# Nanobody replacements against a Nocardia DUF2283 protein

The target is a DUF2283 domain-containing protein from Nocardia, possibly just one domain of it: MNPDLIDYVTWDDQHNVAYLALRQNTAGPRYAARTLPVQDSTDNEVVAALDFGADGELIGIELLRADSQLSAALKAKARTASETE

The starting nanobody is: QLQLVESGGGLVQPGGSLRLSCEASGFISNISPTYWYRQAPGKQRELVAFILRDGNTYYADSVKGRFTISRDNAKNTVYLQMNSLRPEDTAIYYCVTKVLRGGLVQRYWGKGTPVTVSS

Predicted complex (target, then binder):
């Protein structure tokens, strides 16, 4: 089911970071075996990071400019401190 | 919530060195991967360096060749050795780790340790 492809979103609006966890088909603990930073070519700053599992599958995406990188739909799905009040 | 404890910051002359430490508390075991961020007043937080679980490291272009990140797993501590410091390195430095807690990947931030590079 396509609405379940993003397992969860966390959004730390104080620090302007977010994490998108992708749904996986395998049960059990999941660890990033490798992480690749993504640089913006215009200023060489890291704006995201990609987490891969041991088998090479993408398991998560870290956003380091979260307030501008999250769509309205992803913000609505996200858990934040402001949403708990 | 105290998550990590940074230390080693202070006032230093340009060209000087500091070593920052990031020590994890008892509920955070195996603080890998670990990230160092910095934030100067009025500026966005900037990723400085990280060390991954597999030992791979990354350095921002602005610090490459001057900063070295390392890890002592026996002490649950990550270090940032900062050499050839410049005024633009002035900032509050934070260590951050990712942990799986309550089924969610969460980031835990230290309180920050201030570094001032000034003549």
């Amino acid at each position: 089911m396509n609405p379940d492809l993003i397992d969860y979103v966390t959004w730390d609006d104080q620090h302007n970071v977010a994490y998108l966890a992708l749904r996986q088909n395998t049960a059990g603990p999941r660890y990033a075996a490798r992480t690749l930073p993504v640089q913006d070519s215009t200023d060489n700053e890291v704006v995201a990071a990609l987490d891969f599992g041991a088998d090479g599958e993408l398991i998560g995406i870290e956003l380091l400019r979260a307030d501008s990188q999250l769509s309205a739909a992803l913000k609505a799905k996200a858990r934040t401190a402001s949403e708990t009040e | 919530q105290l998550q990590l404890v940074e230390s080693g910051g202070g006032l230093v002359q340009p060209g000087g060195s500091l070593r920052l430490s990031c020590e994890a508390s008892g509920f955070i075991s195996n603080i890998s991967p670990t990230y160092w961020y910095r934030q100067a007043p009025g500026k966005q937080r900037e990723l400085v360096a990280f060390i991954l679980r597999d030992g791979n490291t990354y350095y921002a272009d602005s610090v490459k060749g001057r900063f070295t990140i390392s890890r002592d797993n026996a002490k649950n501590t990550v270090y940032l050795q900062m050499n050839s410091l410049r005024p633009e390195d002035t900032a509050i430095y934070y260590c951050v780790t990712k942990v799986l807690r309550g089924g969610l990947v969460q980031r835990y931030w230290g309180k920050g340790t201030p570094v001032t590079v000034s003549s």

The site spans target strands carrying aromatic Tyr8 and Tyr19, nonpolar Val17 and Pro37, and acidic Asp51 and Glu62, along with a loop containing target Tyr31. No binding was measured; all structures and effects here are computed predictions.

Numbering is sequential along each chain, and residues are the nanobody's unless labelled as the target's. CDR1, CDR2 and CDR3 are its variable loops. Each candidate is built on and compared with the reference, the best design so far.

## p.Leu100Phe/p.Gly103Val/p.Leu104Phe

These CDR3 residues have no assignable contacts, since the starting nanobody cannot be placed reliably. Predicted binding stays about the same, so the reference stands. Phe100 meets target Arg30, Tyr31, Ala32 and Ile59, while Phe104 and the Val103 backbone engage target Tyr8. Plausible contacts alone need not improve a design.

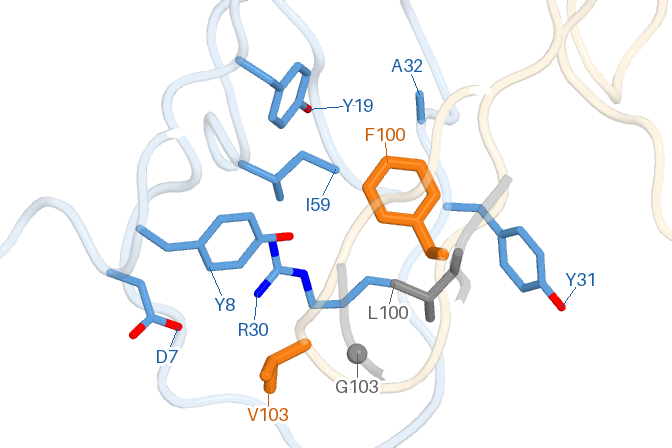
Replacements p.Leu100Phe/p.Gly103Val, with old side chains gray, new ones orange, and target residues including Tyr8 and Tyr31 blue. Dashes in these pictures mark polar contacts in a single prediction; some don't hold up in repeat predictions, and the text doesn't count them.

## p.Lys98His/p.Val105Thr

Lys98 and Val105, also in CDR3, likewise lack defined partners. The candidate is predicted to bind worse. It gives up positive charge and nonpolar surface, but its placement remains too uncertain to suggest a cause.

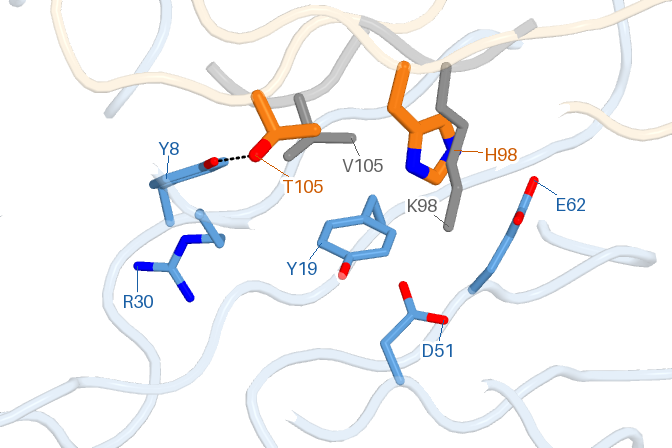
Replacements p.Lys98His/p.Val105Thr with target Tyr19, Asp51 and Glu62.

## p.Ser32Asp/p.Pro33Lys

Two CDR1 residues without established contacts become charged. This candidate is predicted to bind far better and becomes the reference. Lys33 forms salt bridges with target Asp51 and Glu62 and a hydrogen bond with target Thr35. Asp32 hydrogen-bonds to the target Ala32 backbone, despite lying near like-charged target Asp51. Complementing the acidic pair probably helps, though neither replacement is tested alone.

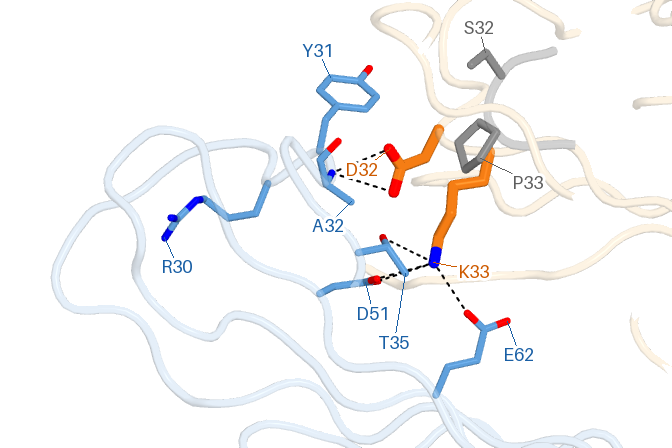
Replacements p.Ser32Asp/p.Pro33Lys with target Ala32, Thr35, Asp51 and Glu62.

## p.Ile31Pro

Ile31 in CDR1 only grazes target Tyr31. With proline, predicted binding is worse. Pro31 has no stable contact, and Lys98 trades its hydrogen bond to target Tyr19 for a salt bridge to target Glu62. Proline's restricted backbone may suit this loop poorly.

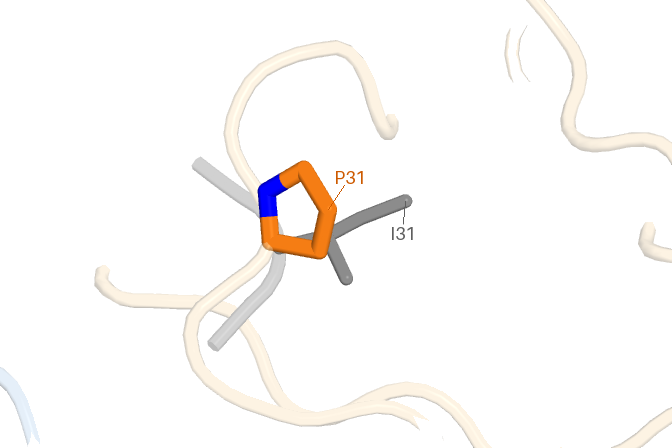
Replacement p.Ile31Pro, with no target residue near enough to draw.

## p.Leu52Tyr/p.Arg107Thr

Leu52 in CDR2 rests against target Arg34, while Arg107 in CDR3 contacts target Val17 and pairs with target Glu62. The candidate is predicted to bind far worse and no longer docks reliably. Crowding at 52 or the lost charge and reach at 107 could be responsible.

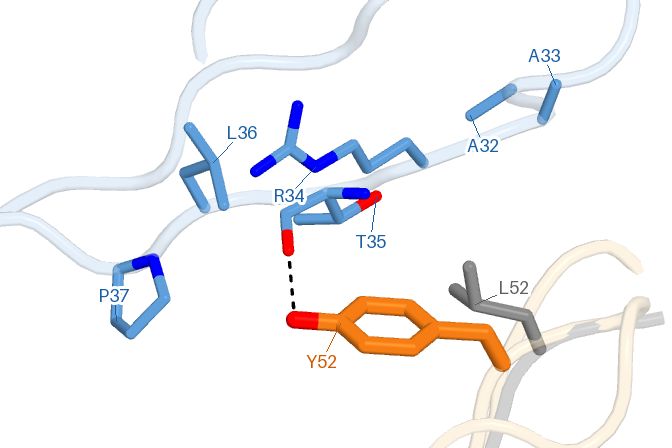
Replacement p.Leu52Tyr with target Ala33, Arg34 and Thr35.

## p.Gly102Pro

Gly102 in CDR3 has no lasting target contact. The proline version is predicted to bind better and is carried forward. Pro102 also lacks a partner, but Leu52 and Asn56 gain contacts with target Ala33 as some CDR3 contacts disappear. Proline may act indirectly by stiffening the loop.

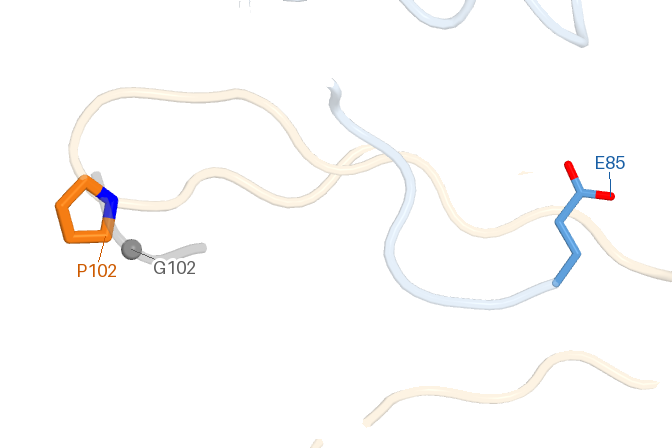
Replacement p.Gly102Pro with target Glu85.

## p.Arg101Asn

Neighbouring Arg101 brushes target Tyr8. Asparagine makes predicted binding worse. It finds no steady partner, Lys98 loses its salt bridge to target Glu62, and Val105 shifts its backbone hydrogen bond from target Thr10 to target Tyr8. The cost may lie in rearranging CDR3.

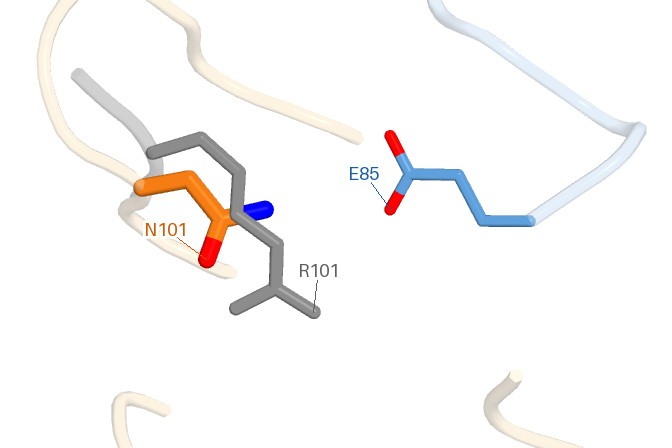
Replacement p.Arg101Asn with target Glu85.

## p.Tyr108Lys

Tyr108 in CDR3 makes no consistent contact. The lysine candidate is predicted to bind worse. Lys108 only skims target Glu85, probably too little to offset the lost bridge from Lys98 to target Glu62 and the lost CDR2 contacts with target Ala33.

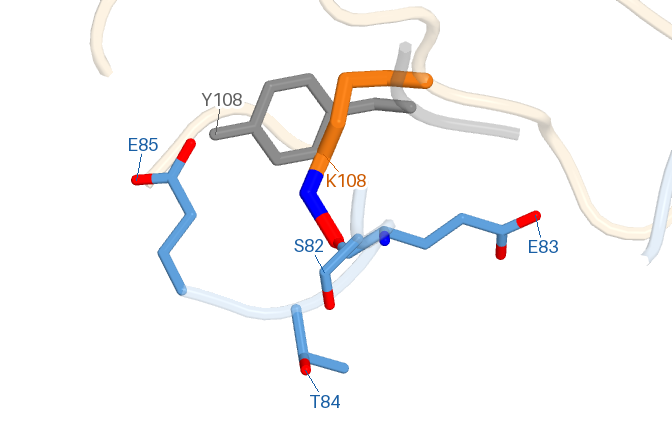
Replacement p.Tyr108Lys with target Glu83, Thr84 and Glu85.

## p.Leu100Asn

Leu100 now lies against target Pro29 and Tyr31. Binding is predicted to be worse with asparagine. Asn100 still contacts target Tyr31 and hydrogen-bonds to the target Arg30 backbone, but Lys98 loses its bridge to target Glu62. A nonpolar side chain seems better suited to these rings.

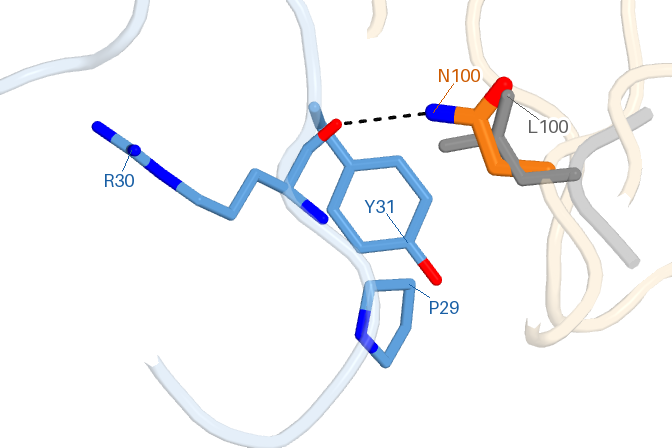
Replacement p.Leu100Asn with target Pro29, Arg30 and Tyr31.

## p.Ile31Leu/p.Tyr35Phe/p.Arg53Val

Tyr35 in CDR1 hydrogen-bonds to target Glu62, while Arg53 in CDR2 and, faintly, Ile31 touch target Tyr31. Together the replacements make predicted binding far worse. Phe35 lacks the bonding hydroxyl, Leu31 and Val53 disengage, and Lys33 loses its bridge to target Glu62. Weaker pairing with that acid is one plausible cause.

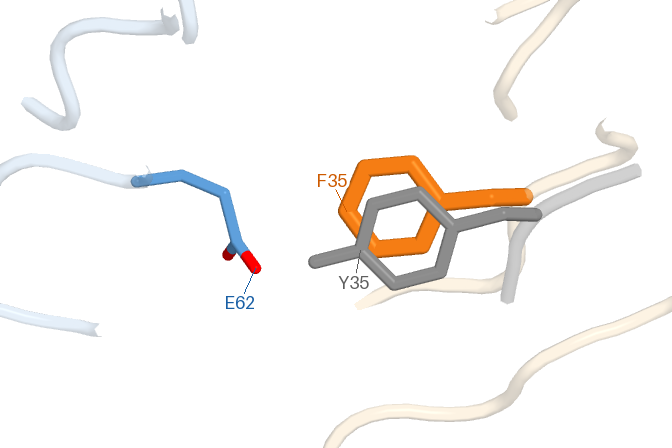
Replacement p.Tyr35Phe with target Glu62.

## p.Asp32Ser/p.Tyr35Leu/p.Tyr58Arg

Asp32 and Tyr35 hydrogen-bond to target Ala32 and Glu62, respectively, and Tyr58 in CDR2 covers target Pro37 and Val46. This candidate is predicted to bind far worse, with no dependable placement. Changing both polar partners while bringing charge to a nonpolar patch may remove too much support.

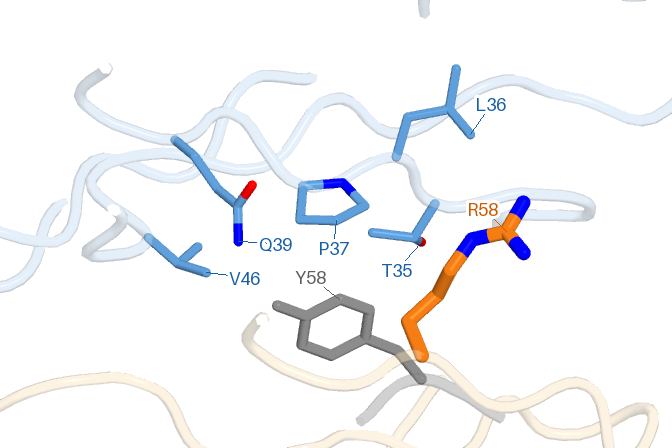
Replacement p.Tyr58Arg with target Pro37 and Val46.

## p.Asp54Arg/p.Leu100Phe

Asp54 in CDR2 just reaches target Ala33, and Leu100 contacts target Pro29 and Tyr31. Predicted binding is essentially unchanged, and the reference stays. Arg54 has no stable partner, while Phe100 meets target Tyr19, Arg30 and Tyr31. That packing may be offset by Lys98 losing its bridge to target Glu62.

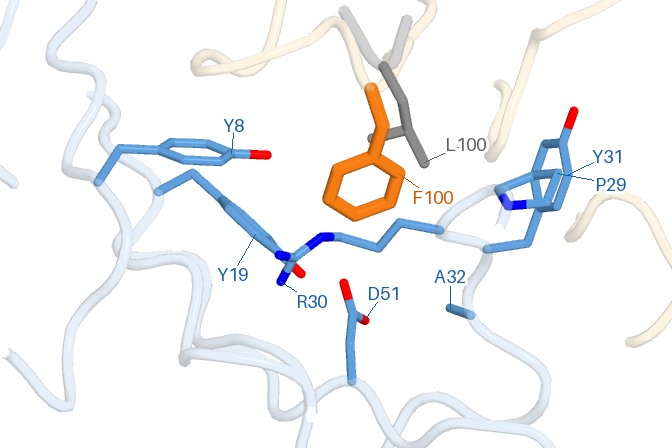
Replacement p.Leu100Phe with target Tyr19, Arg30 and Tyr31.

## p.Ile31Trp/p.Arg53Ile

Both original residues touch target Tyr31, Ile31 only lightly. The candidate is predicted to bind far worse. Trp31 and Ile53 keep similar contacts, and only the contact between Leu52 and target Ala33 disappears, leaving so large a drop unexplained.

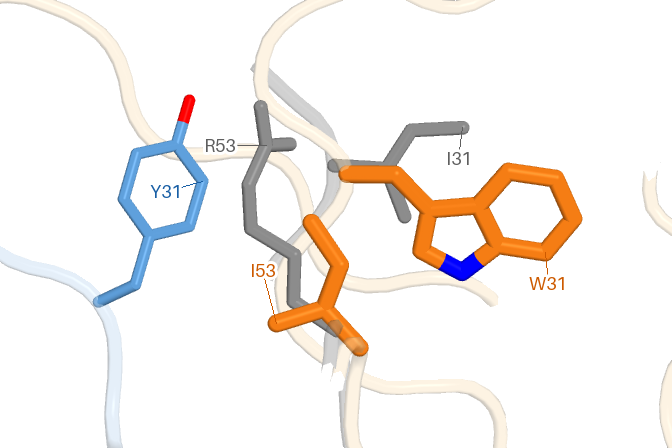
Replacements p.Ile31Trp/p.Arg53Ile with target Tyr31.

## p.Lys98Thr

Lys98 lies along target Tyr19 and bridges target Asp51 and Glu62. With threonine, predicted binding is far worse. Thr98 holds none of these contacts, and Lys33 and Val105 lose hydrogen bonds too. This single replacement suggests that the acidic pair needs a long, positive side chain here.

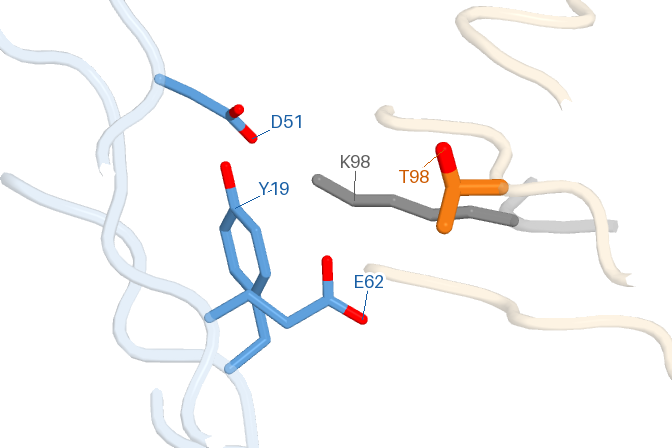
Replacement p.Lys98Thr with target Tyr19, Asp51 and Glu62.

## p.Asn30Ser/p.Leu100Phe/p.Arg107Trp

Asn30 in CDR1 hydrogen-bonds to target Tyr31, which Leu100 also touches, and Arg107 engages target Val17 and Glu62. Predicted to bind better, this candidate becomes the reference. Ser30 disengages, and Phe100 again reaches target Tyr19. Trp107 trades a salt bridge for broad contact with target Thr10, Asp12, Val17, Ala18, Tyr19 and Ala81. Its large ring may drive the gain, but its effect is not isolated.

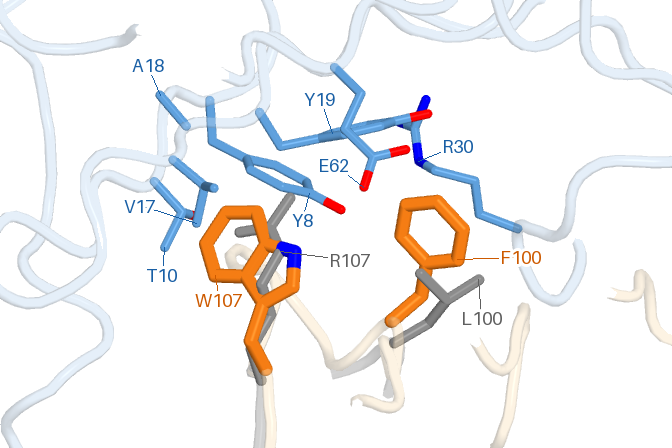
Replacements p.Leu100Phe/p.Arg107Trp with target Thr10, Val17, Tyr19 and Arg30.

## p.Thr34Val/p.Trp107Tyr

Thr34 in CDR1 has no regular target partner, whereas Trp107 covers the patch around target Val17. Predicted binding turns out worse. Val34 remains unengaged, and Tyr107 covers less surface, though it hydrogen-bonds to target Glu62. Asp32 and Lys33 also lose contacts, so a disturbed CDR1 may contribute.

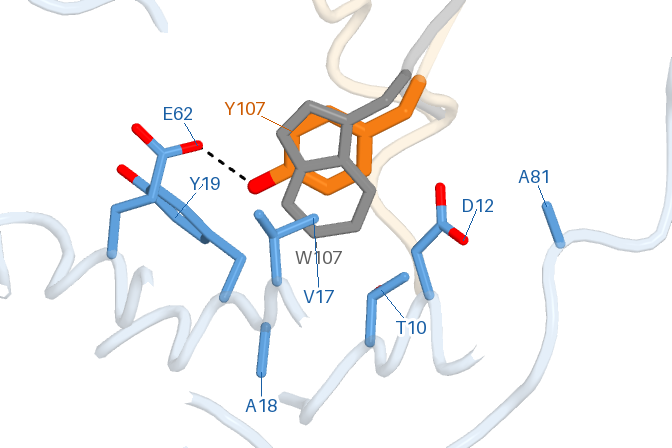
Replacement p.Trp107Tyr with target Val17, Tyr19 and Glu62.

## p.Ile28Thr/p.Val105Ile/p.Trp107Tyr

Ile28 in CDR1 lacks steady contacts, while Val105 and Trp107 both engage target Thr10 and Tyr19. The candidate is predicted to bind about as well and is not adopted. Thr28 stays unengaged, Ile105 adds packing and a backbone hydrogen bond with target Tyr8, and Tyr107 bonds to target Glu62. These additions may compensate for the smaller ring.

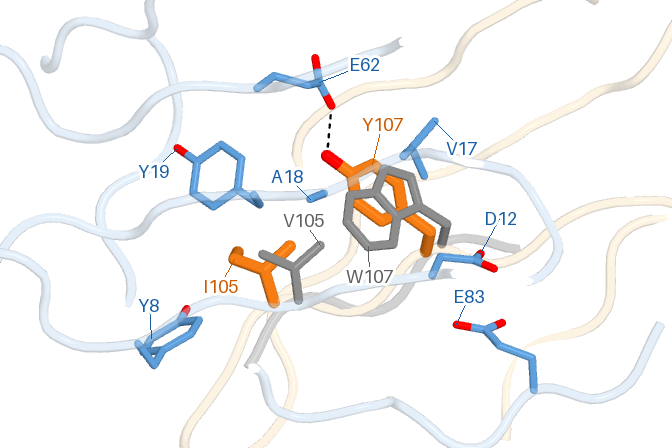
Replacements p.Val105Ile/p.Trp107Tyr with target Tyr8, Tyr19 and Glu62.

## p.Leu52Trp/p.Tyr58Trp/p.Gly103Trp

Leu52 contacts target Arg34, Tyr58 covers target Pro37 and Val46, and Gly103 grazes target Tyr8 and Arg79. With three tryptophans, predicted binding is worse. Trp52 and Trp58 gain no partners, while Trp103 makes a backbone hydrogen bond to target Arg79. Asp32, Tyr35 and Leu47 lose contacts, suggesting that the bulk shifts the interface.

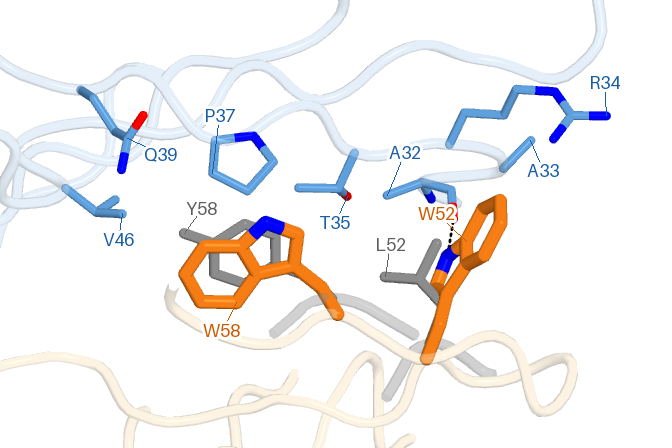
Replacements p.Leu52Trp/p.Tyr58Trp with target Arg34, Pro37 and Val46.

## p.Lys98Arg/p.Trp107Tyr

Lys98 pairs with target Asp51 and Glu62, and Trp107 spreads over target Val17 and its neighbours. Predicted binding hardly changes, so the reference remains. Arg98 keeps both salt bridges, and Tyr107 hydrogen-bonds to target Glu62. Conserving charge and aromatic character probably explains the tolerance.

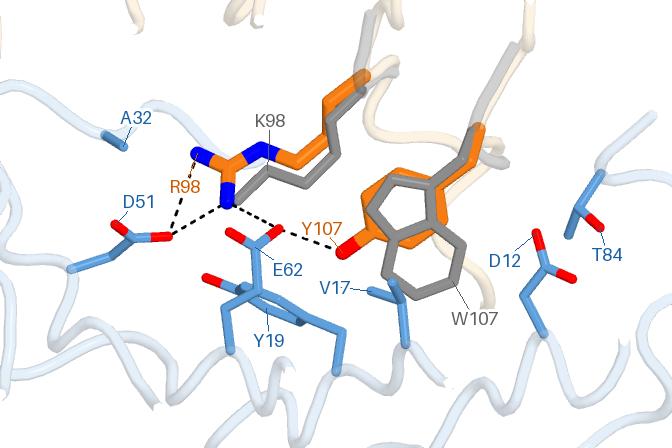
Replacements p.Lys98Arg/p.Trp107Tyr with target Val17, Asp51 and Glu62.

## The final design and what the target favors

The best design carries p.Asn30Ser/p.Ser32Asp/p.Pro33Lys/p.Leu100Phe/p.Gly102Pro/p.Arg107Trp and is predicted to bind far better than the start.

Its sequence is: QLQLVESGGGLVQPGGSLRLSCEASGFISSIDKTYWYRQAPGKQRELVAFILRDGNTYYADSVKGRFTISRDNAKNTVYLQMNSLRPEDTAIYYCVTKVFRPGLVQWYWGKGTPVTVSS

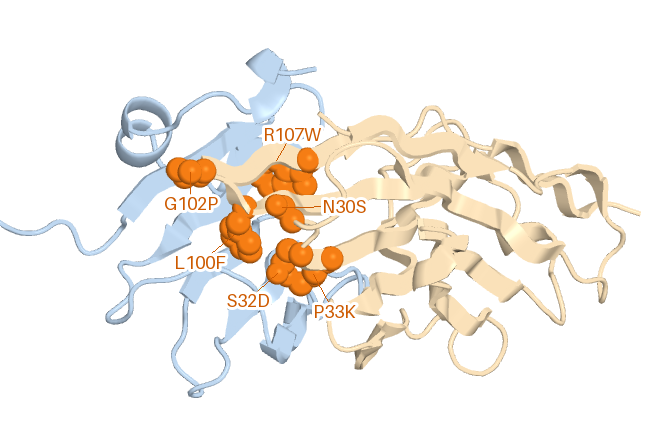
The final complex, with the target pale blue, the nanobody pale orange, and side chains differing from the start as orange spheres.

The predictions favor long, positive side chains facing target Asp51 and Glu62: lysine at 33 and lysine or arginine at 98. The Tyr35 hydroxyl adds a hydrogen bond to target Glu62, and Asp32 one to the target backbone.

Around this polar centre, they favor an aromatic residue at 107 over target Val17, leucine or phenylalanine at 100 against target Tyr31, and Leu52, Arg53 and Tyr58 retained in CDR2. Proline suits 102, probably through loop shape. Framework residues extend the modelled interface, including Arg45 and Trp109 against target His15.

The predictions disfavor a short, neutral residue at 98, proline at 31, asparagine at 100 or 101, and lysine at 108. Removing the Tyr35 hydroxyl, replacing Arg53 with a nonpolar residue or enlarging Leu52 also looks unfavorable, although those changes appear only alongside other replacements.